Side-chain replacements in a minibinder against a glutaredoxin domain protein

The target is a glutaredoxin domain-containing protein from Verrucomicrobiota.

Target sequence: MKPIVYIKPGCPWCREALTYFQQHGVDLDVRDVIRSRSSMQRMIEVSGQSLTPTFEYGDFIVADFSVDEFIDQIAEVPEIRRELGLADHLEDD

Starting binder sequence: GVILEFFIEGTSRTITIPKEVEVKDIYVFAVNTEVTSERDGNNLVITLKKPAKVFVMFELKKDYSGEDLEALFGLSDDIKMKFLYPGSR

Structure prediction before any mutation:
């Protein structure tokens, strides 16, 4: 199952998030919520809000995040962190 | 563009679109319910099957400053406005 990242065009936080995932080899389903109304609807359904970037992997949702916030959140779910291949990049900092 | 975020307590709410704001398209989204909308002149009538949080996305024909949009819409305190421009989330 690929994680989904919801983005908006021109969003610098989205660019930083995509760079982070690419650098760590995380294969994403990237969805533009401005071009795709169904993607906007889905992001709103799973996160209750309209800001990007928003990360969805099963029931693990991280809304409106910076890379630092994402790292903090995924540290609390080590099984998912391992599934995504993020466990081989220092868990504590 | 601009997104308005608010809760509709009943099954309908009307949003006034300032005549100074030129709108290209309008999209409406709701959490956990079906939502429809109808534009009647400068009024956007939003209809839900049950109370829910909604988001109204306005695709605008030209660039407006955030300050101008806030002033022109004159929104009540329960409506949050988010801008869709470079550097925004």
């Amino acid at each position: 199952m690929k994680p989904i990242v919801y983005i908006k065009p021109g969003c610098p936080w989205c660019r930083e998030a995509l760079t982070y995932f690419q650098q760590h080899g995380v294969d994403l389903d990237v969805r533009d919520v401005i071009r795709s109304r169904s993607s906007m609807q889905r992001m709103i359904e799973v996160s209750g809000q309209s800001l990007t970037p928003t990360f969805e992997y099963g029931d693990f949702i991280v809304a409106d995040f910076s890379v630092d916030e994402f790292i903090d959140q995924i540290a609390e779910v080590p099984e998912i962190r391992r599934e995504l291949g993020l466990a081989d990049h220092l868990e504590d900092d | 563009g601009v997104i308005l975020e608010f809760f509709i307590e009943g099954t309908s709410r009307t949003i006034t679109i300032p005549k100074e704001v030129e709108v290209k398209d309008i999209y409406v989204f709701a959490v956990n319910t079906e939502v429809t909308s109808e534009r009647d002149g400068n009024n956007l009538v939003i209809t839900l099957k049950k109370p829910a949080k909604v988001f109204v996305m306005f695709e605008l024909k030209k660039d407006y400053s955030g300050e101008d949009l806030e002033a022109l819409f004159g929104l009540s305190d329960d409506i949050k406005m988010k801008f869709l421009y470079p550097g925004s989330r």

All structures and effects on binding are a prediction model's estimates, not measurements.

Carrying M57L and R89S, the binder is predicted to bind far worse than the starting design, which remains the working design. M57 only grazes target I34 and M40. R89, at the binder's C-terminus, forms a salt bridge with target D64, rests against W13 and L51, and hydrogen bonds to K8 and T52 through its backbone. The variant has no reliable bound structure. Serine lacks arginine's reach and charge, a plausible cause, although M57L may contribute.

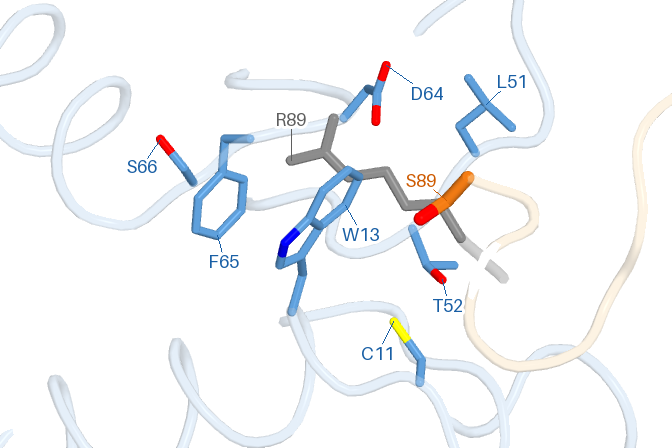
R89S near target W13, T52 and D64, with the old side chain gray, the new one orange and target residues blue. Dashes in these pictures mark polar contacts in a single prediction; the text counts only contacts that most of the models share.

With F29S and R89M, the binder is expected to bind the target far less readily, and the model cannot place it with confidence. Serine is too small to cover target R37, M40, Q41 and I44 as binder F29 does. Methionine keeps much of arginine's length but cannot form the salt bridge with target D64. Either loss could matter, and both replacements are dropped.

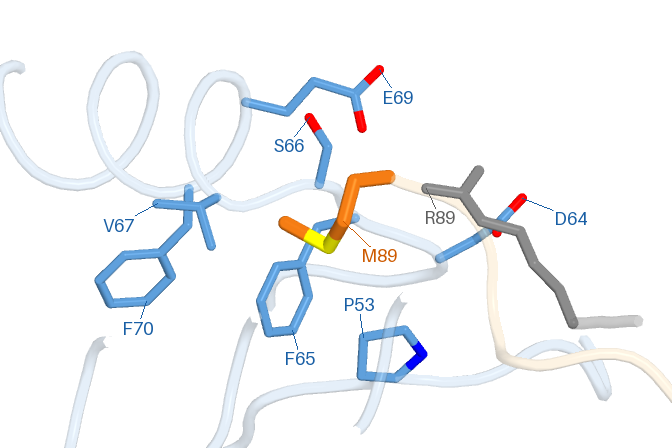
R89M, overlaid on the earlier pose, near target D64, F65 and S66.

The predicted effect of F29Q and R89K on binding is positive, and this variant becomes the working design. Q29 gives up the ring's contacts with target R37 and M40, but stays against Q41 and I44 and hydrogen bonds to the Q41 backbone. K89 retains the salt bridge with target D64 and the backbone bonds to K8 and T52. Elsewhere, binder D25 pairs with target R37 and binder Y27 hydrogen bonds to target Q41, while binder L84 leaves target K8 and I34. Better polar matching along the target helix may explain the gain, though neither replacement is tested alone.

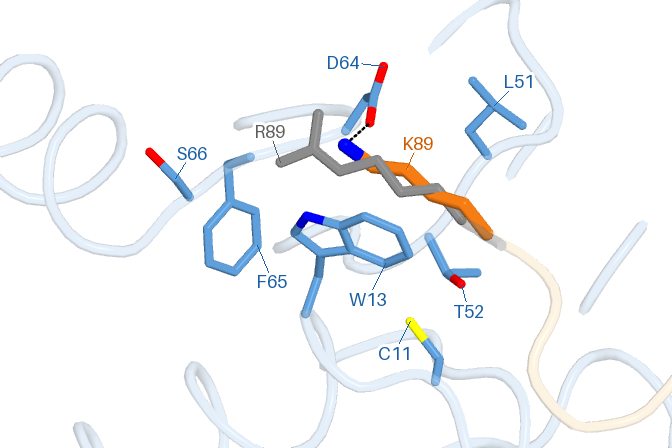
R89K near target W13, T52 and D64.

Together, F83D and K89Y probably impair binding severely, and neither is kept. No dependable complex emerges. Tyrosine removes the positive charge facing target D64. F83 only brushes target K8, but aspartate is a poor strand former and may unsettle the binder's fold.

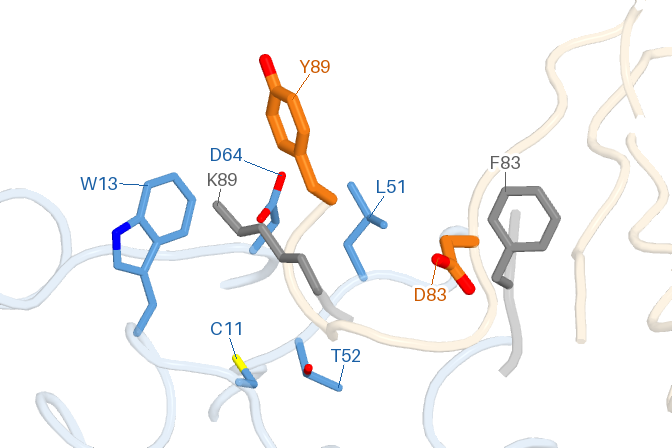
K89Y and F83D, with target W13, T52 and D64.

When V31A and K89R are tried, modelled binding to the target rises, and both enter the working design. Arginine keeps the salt bridge with target D64 and adds a hydrogen bond to that residue's backbone, as its broad guanidinium group allows. A31 lightly touches target I44, E45 and G48, where valine grazes only G48. Binder Y27 and M57 now meet target M40, and the binder's V28 backbone bonds to target Q41, although hydrogen bonds from binder Y27, Q29 and K53 disappear. The smaller alanine may let the sheet settle differently, but its share cannot be separated from arginine's.

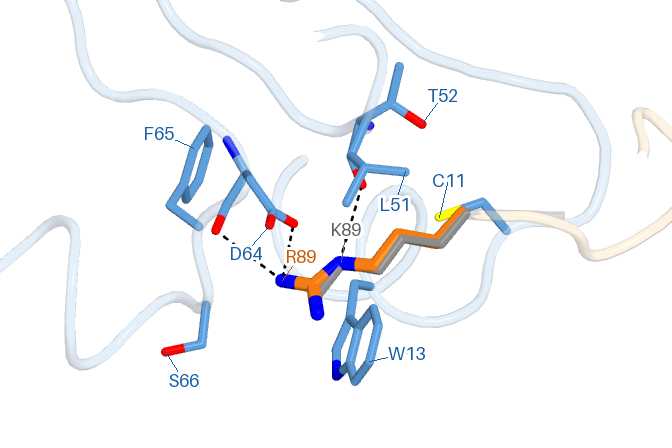
K89R near target W13, D64 and F65.

The pair F7E and N32K, compared with the working design, is predicted to reduce affinity and is set aside. Neither position holds a steady target contact before or after. Binder M57 loses target M40 and I44, while other contacts form, including a bond from the binder's I26 backbone to target R37. The effect appears indirect.

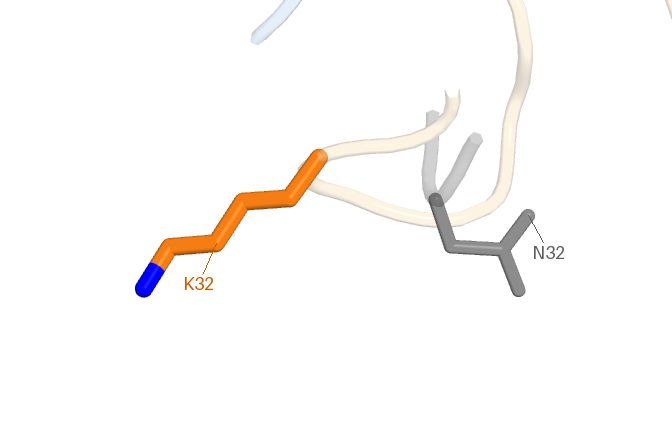
N32K, with the old binder overlaid on the new pose and no target residue close enough to draw.

Carrying V2P and K82R, the binder is computed to bind far worse than the working design, which stands. R82 lies against target L51, where lysine only skims S50 and L51. Position 2 makes no steady target contact, yet binder D25 loses its salt bridge with target R37, and binder Y27 leaves target M40 and Q41. Proline, lacking a backbone hydrogen bond donor, may distort the first strand.

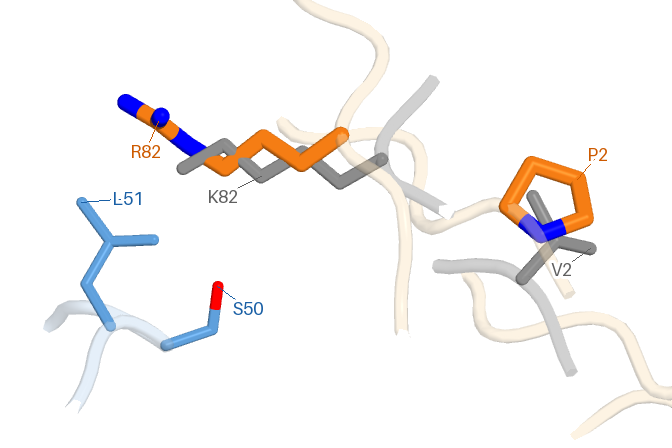
K82R and V2P, with target S50 and L51.

With F7E and K82R, the binder is expected to bind far less readily, and the pair is not adopted. F7 has no lasting target contact, and K82 only skims target S50 and L51. The variant's placement is uncertain, and the contacts do not explain so large a loss.

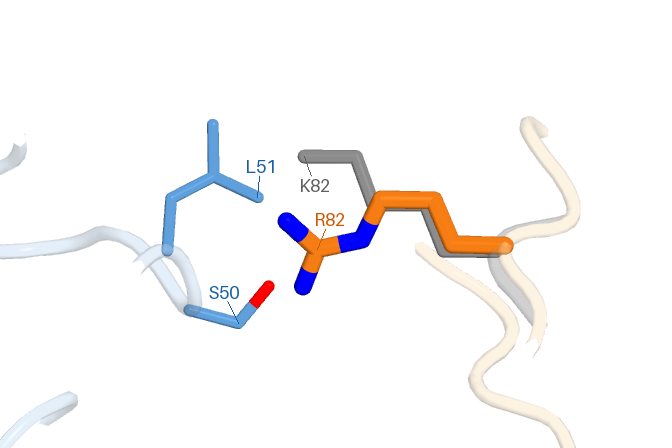
K82R, overlaid on the earlier pose, beside target S50 and L51.

The computed effect of the binder replacements L44I and K82R on binding is negative, so the working design is unchanged. R82 again reaches target L51, while binder position 44 stays out of the interface. Binder Y27 and M57 lose target M40, and the hydrogen bond to target Q41 passes from binder V28 to Q29. Looser packing on the helix may outweigh the new contact.

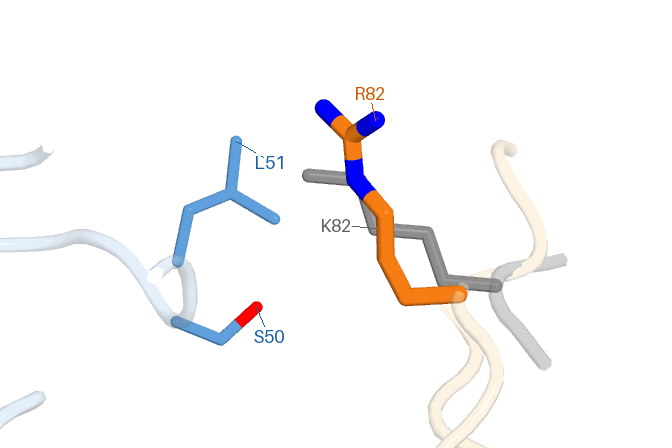
K82R beside target S50 and L51.

Combining K24E with K82R probably impairs binding greatly, and the variant is discarded. The charge reversal at position 24 involves no steady target contact, and R82 rests on target L51. Once more, binder Y27 loses target M40 and binder V28 loses its bond to target Q41. These shifts do not account for the size of the drop.

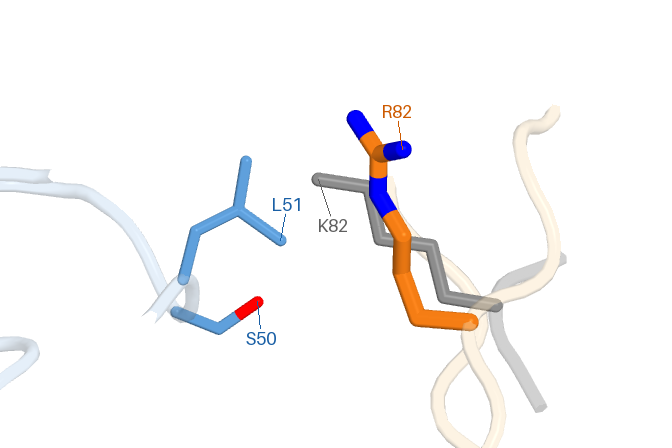
K82R with target S50 and L51.

When A31N and K82F are tried, predicted binding drops, and neither is retained. N31 grazes target I44, E45 and G48 just as alanine does, and F82 gives target L51 a hydrophobic partner. Binder K53 regains its bond to target G48, but binder E5, Y27 and V28 lose contacts with target S50, M40 and Q41, respectively. Covering target L51 seems insufficient by itself.

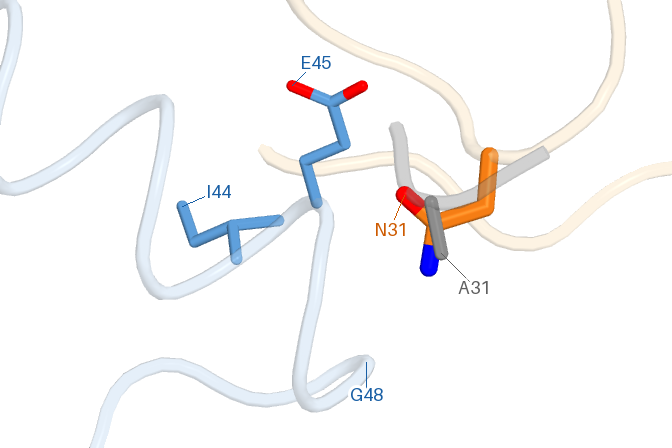
A31N near target I44, E45 and G48.

The pair F55T and S88Y, compared with the working design, is predicted to reduce affinity sharply and is rejected. No trustworthy bound arrangement results. Binder F55 spreads across target I44, G48, Q49 and S50, a surface that threonine is probably too small to cover. Binder S88 sits lightly by target K8 and C11, where a bulky tyrosine could also crowd the binder's tail.

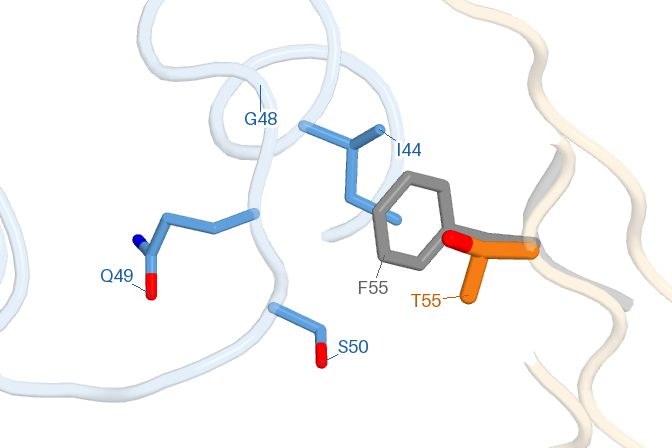
F55T, overlaid on the earlier pose, near target I44, G48, Q49 and S50.

Carrying F7E, K24E, L44I and K82R, the binder is predicted to bind better than the working design, and all four are carried forward. R82 turns a glancing touch on target L51 into packing, while the other three positions still make no steady target contact. Each replacement has already appeared in a poorer variant, so the benefit seems to depend on the combination. The glutamates make the binder more negative and the isoleucine may adjust its internal packing, but the contacts do not explain the reversal.

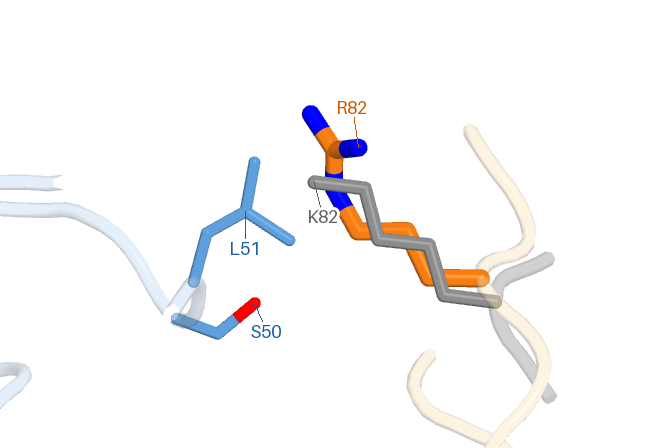
K82R next to target S50 and L51.

With D25N and Q29Y, the binder is expected to bind less readily than the new working design, which is kept. Neutral N25 loses the salt bridge with target R37. Y29 covers target R37 and M40 as well as Q41 and I44, but binder I3 and Y27 lose their hold on target M40. The larger ring may displace its neighbours, adding to the cost of the missing charge.

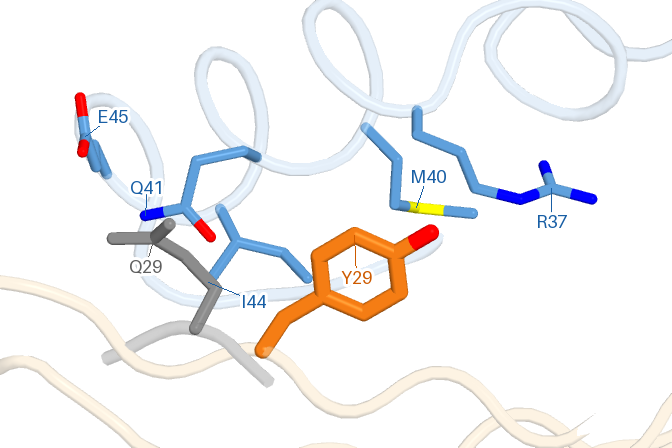
Q29Y near target R37, M40, Q41 and I44.

The modelled effect of D25G, A31I, K53T and F55K on binding is strongly negative, and none is kept. The complex cannot be predicted reliably. Glycine removes a salt bridge with target R37, and lysine puts a charge where the F55 ring covers hydrophobic target I44. These are likelier causes than the changes at binder A31 and K53, which make little or no contact, but nothing isolates them.

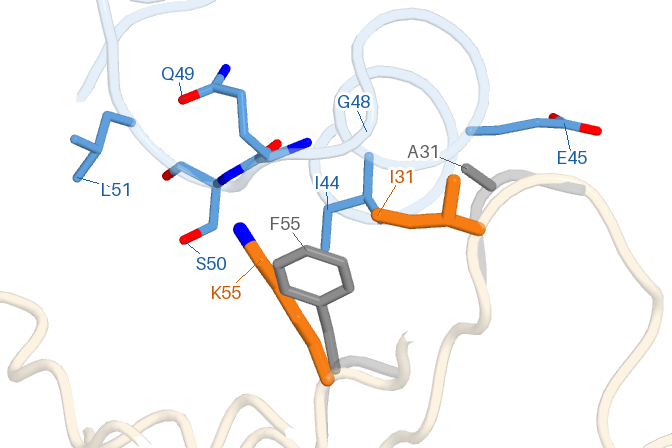
F55K and A31I, overlaid on the earlier pose, near target I44, E45, G48 and S50.

Together, I3M and E59R probably impair binding severely, and both are dropped. In the working design, binder I3 lies against target M40 and binder E59 forms a salt bridge with target R37. The variant finds no convincing position. Arginine at 59 would face a like charge, and flexible methionine may fit less well than branched isoleucine.

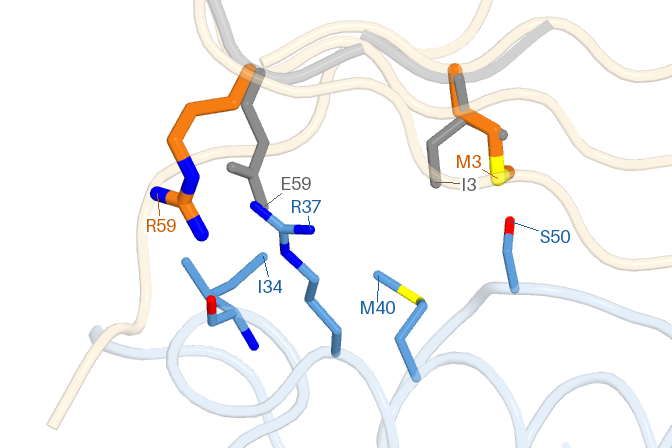
I3M and E59R, overlaid on the earlier pose, near target I34, R37 and M40.

When D25A and E59K are tried, computed binding falls steeply, leaving the working design in place. Again the bound structure is uncertain. Both acidic partners of target R37 are removed, and one becomes positive, which supports the inference that this arginine needs negative charge opposite it.

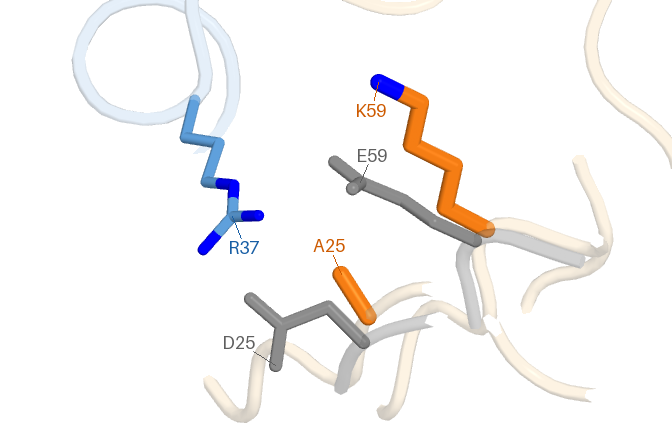
D25A and E59K, overlaid on the earlier pose, with target R37.

The pair M57I and G87I, compared with the working design, is predicted to reduce affinity greatly and is not adopted. Binder M57 rests on target M40 and I44, and binder G87 makes a backbone hydrogen bond to target P9. No reliable pose shows what replaces these contacts. Isoleucine may lack the reach needed at 57 or forbid a backbone shape that glycine allows at 87.

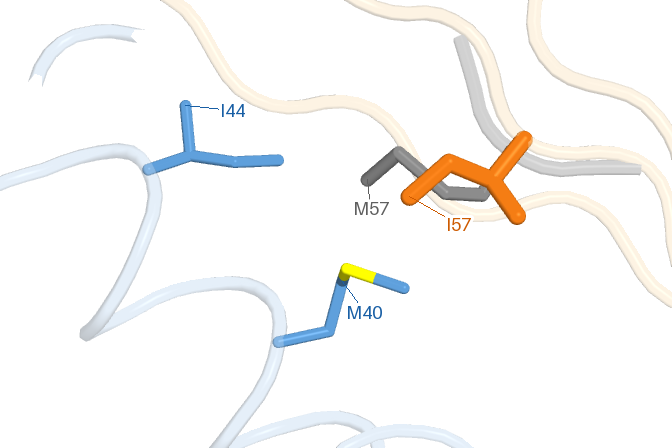
M57I, overlaid on the earlier pose, near target M40 and I44.

Carrying Q29F, A31V, R82S and L84F, the binder is predicted to bind far worse than the working design, and the variant is set aside. F29 again spans target R37, M40, Q41 and I44, V31 grazes target I44, and F84 keeps leucine's contact with target I34. However, S82 scarcely reaches target L51, and binder I3, E5 and D25 lose contacts with target M40, S50 and R37, respectively. As with tyrosine, a ring at 29 accompanies losses nearby, though the other replacements may share the blame.

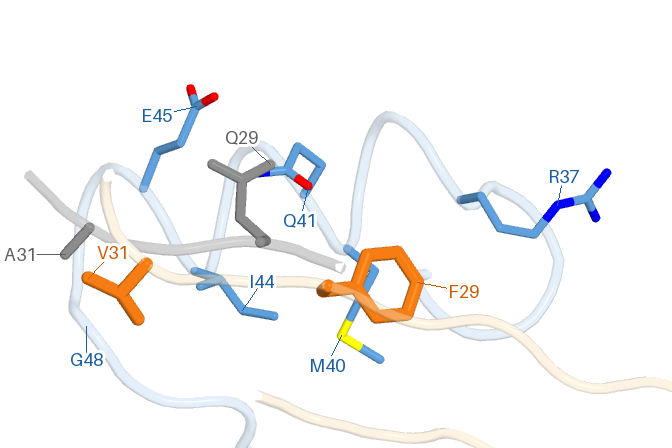
Q29F and A31V near target R37, M40, Q41 and I44.

The best design overall carries F7E, K24E, F29Q, V31A, L44I and K82R. It is predicted to bind far better than the starting design, and its interface is modelled with confidence.

Final binder sequence: GVILEFEIEGTSRTITIPKEVEVEDIYVQAANTEVTSERDGNNIVITLKKPAKVFVMFELKKDYSGEDLEALFGLSDDIKMRFLYPGSR

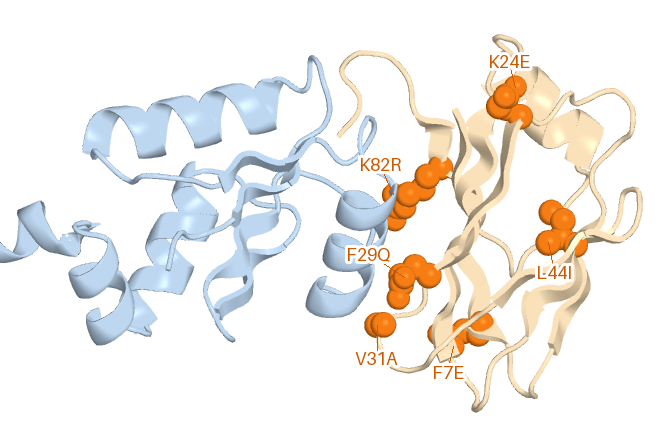
The whole final complex, with the target pale blue, the binder pale orange and side chains that differ from the start as orange spheres.

The predictions favor a binder that holds both the target's loops and its helix from R37 to E45. At the loops, binder position 89 needs a long, positive side chain, arginine in the best design, to pair with target D64 beside W13. The backbone of the binder's tail, including G87, bonds to target K8, P9 and T52. Binder R82 and L84 cover target L51 and I34, and binder E5 hydrogen bonds to target S50.

Along the helix, the predictions favor acidic residues at binder 25 and 59 facing target R37, and hydrophobic or aromatic side chains at binder 3, 27, 55 and 57 over target M40, I44 and the adjoining loop. Glutamine at 29 and alanine at 31 accompany the best fit. They disfavor variants that remove the charge at 89, put positive charge opposite target R37, replace the ring at 55, add bulk at 87 or 88, or place proline in the first strand. Because every variant combines replacements, these preferences are inferences, and changes away from the interface are best judged in combination.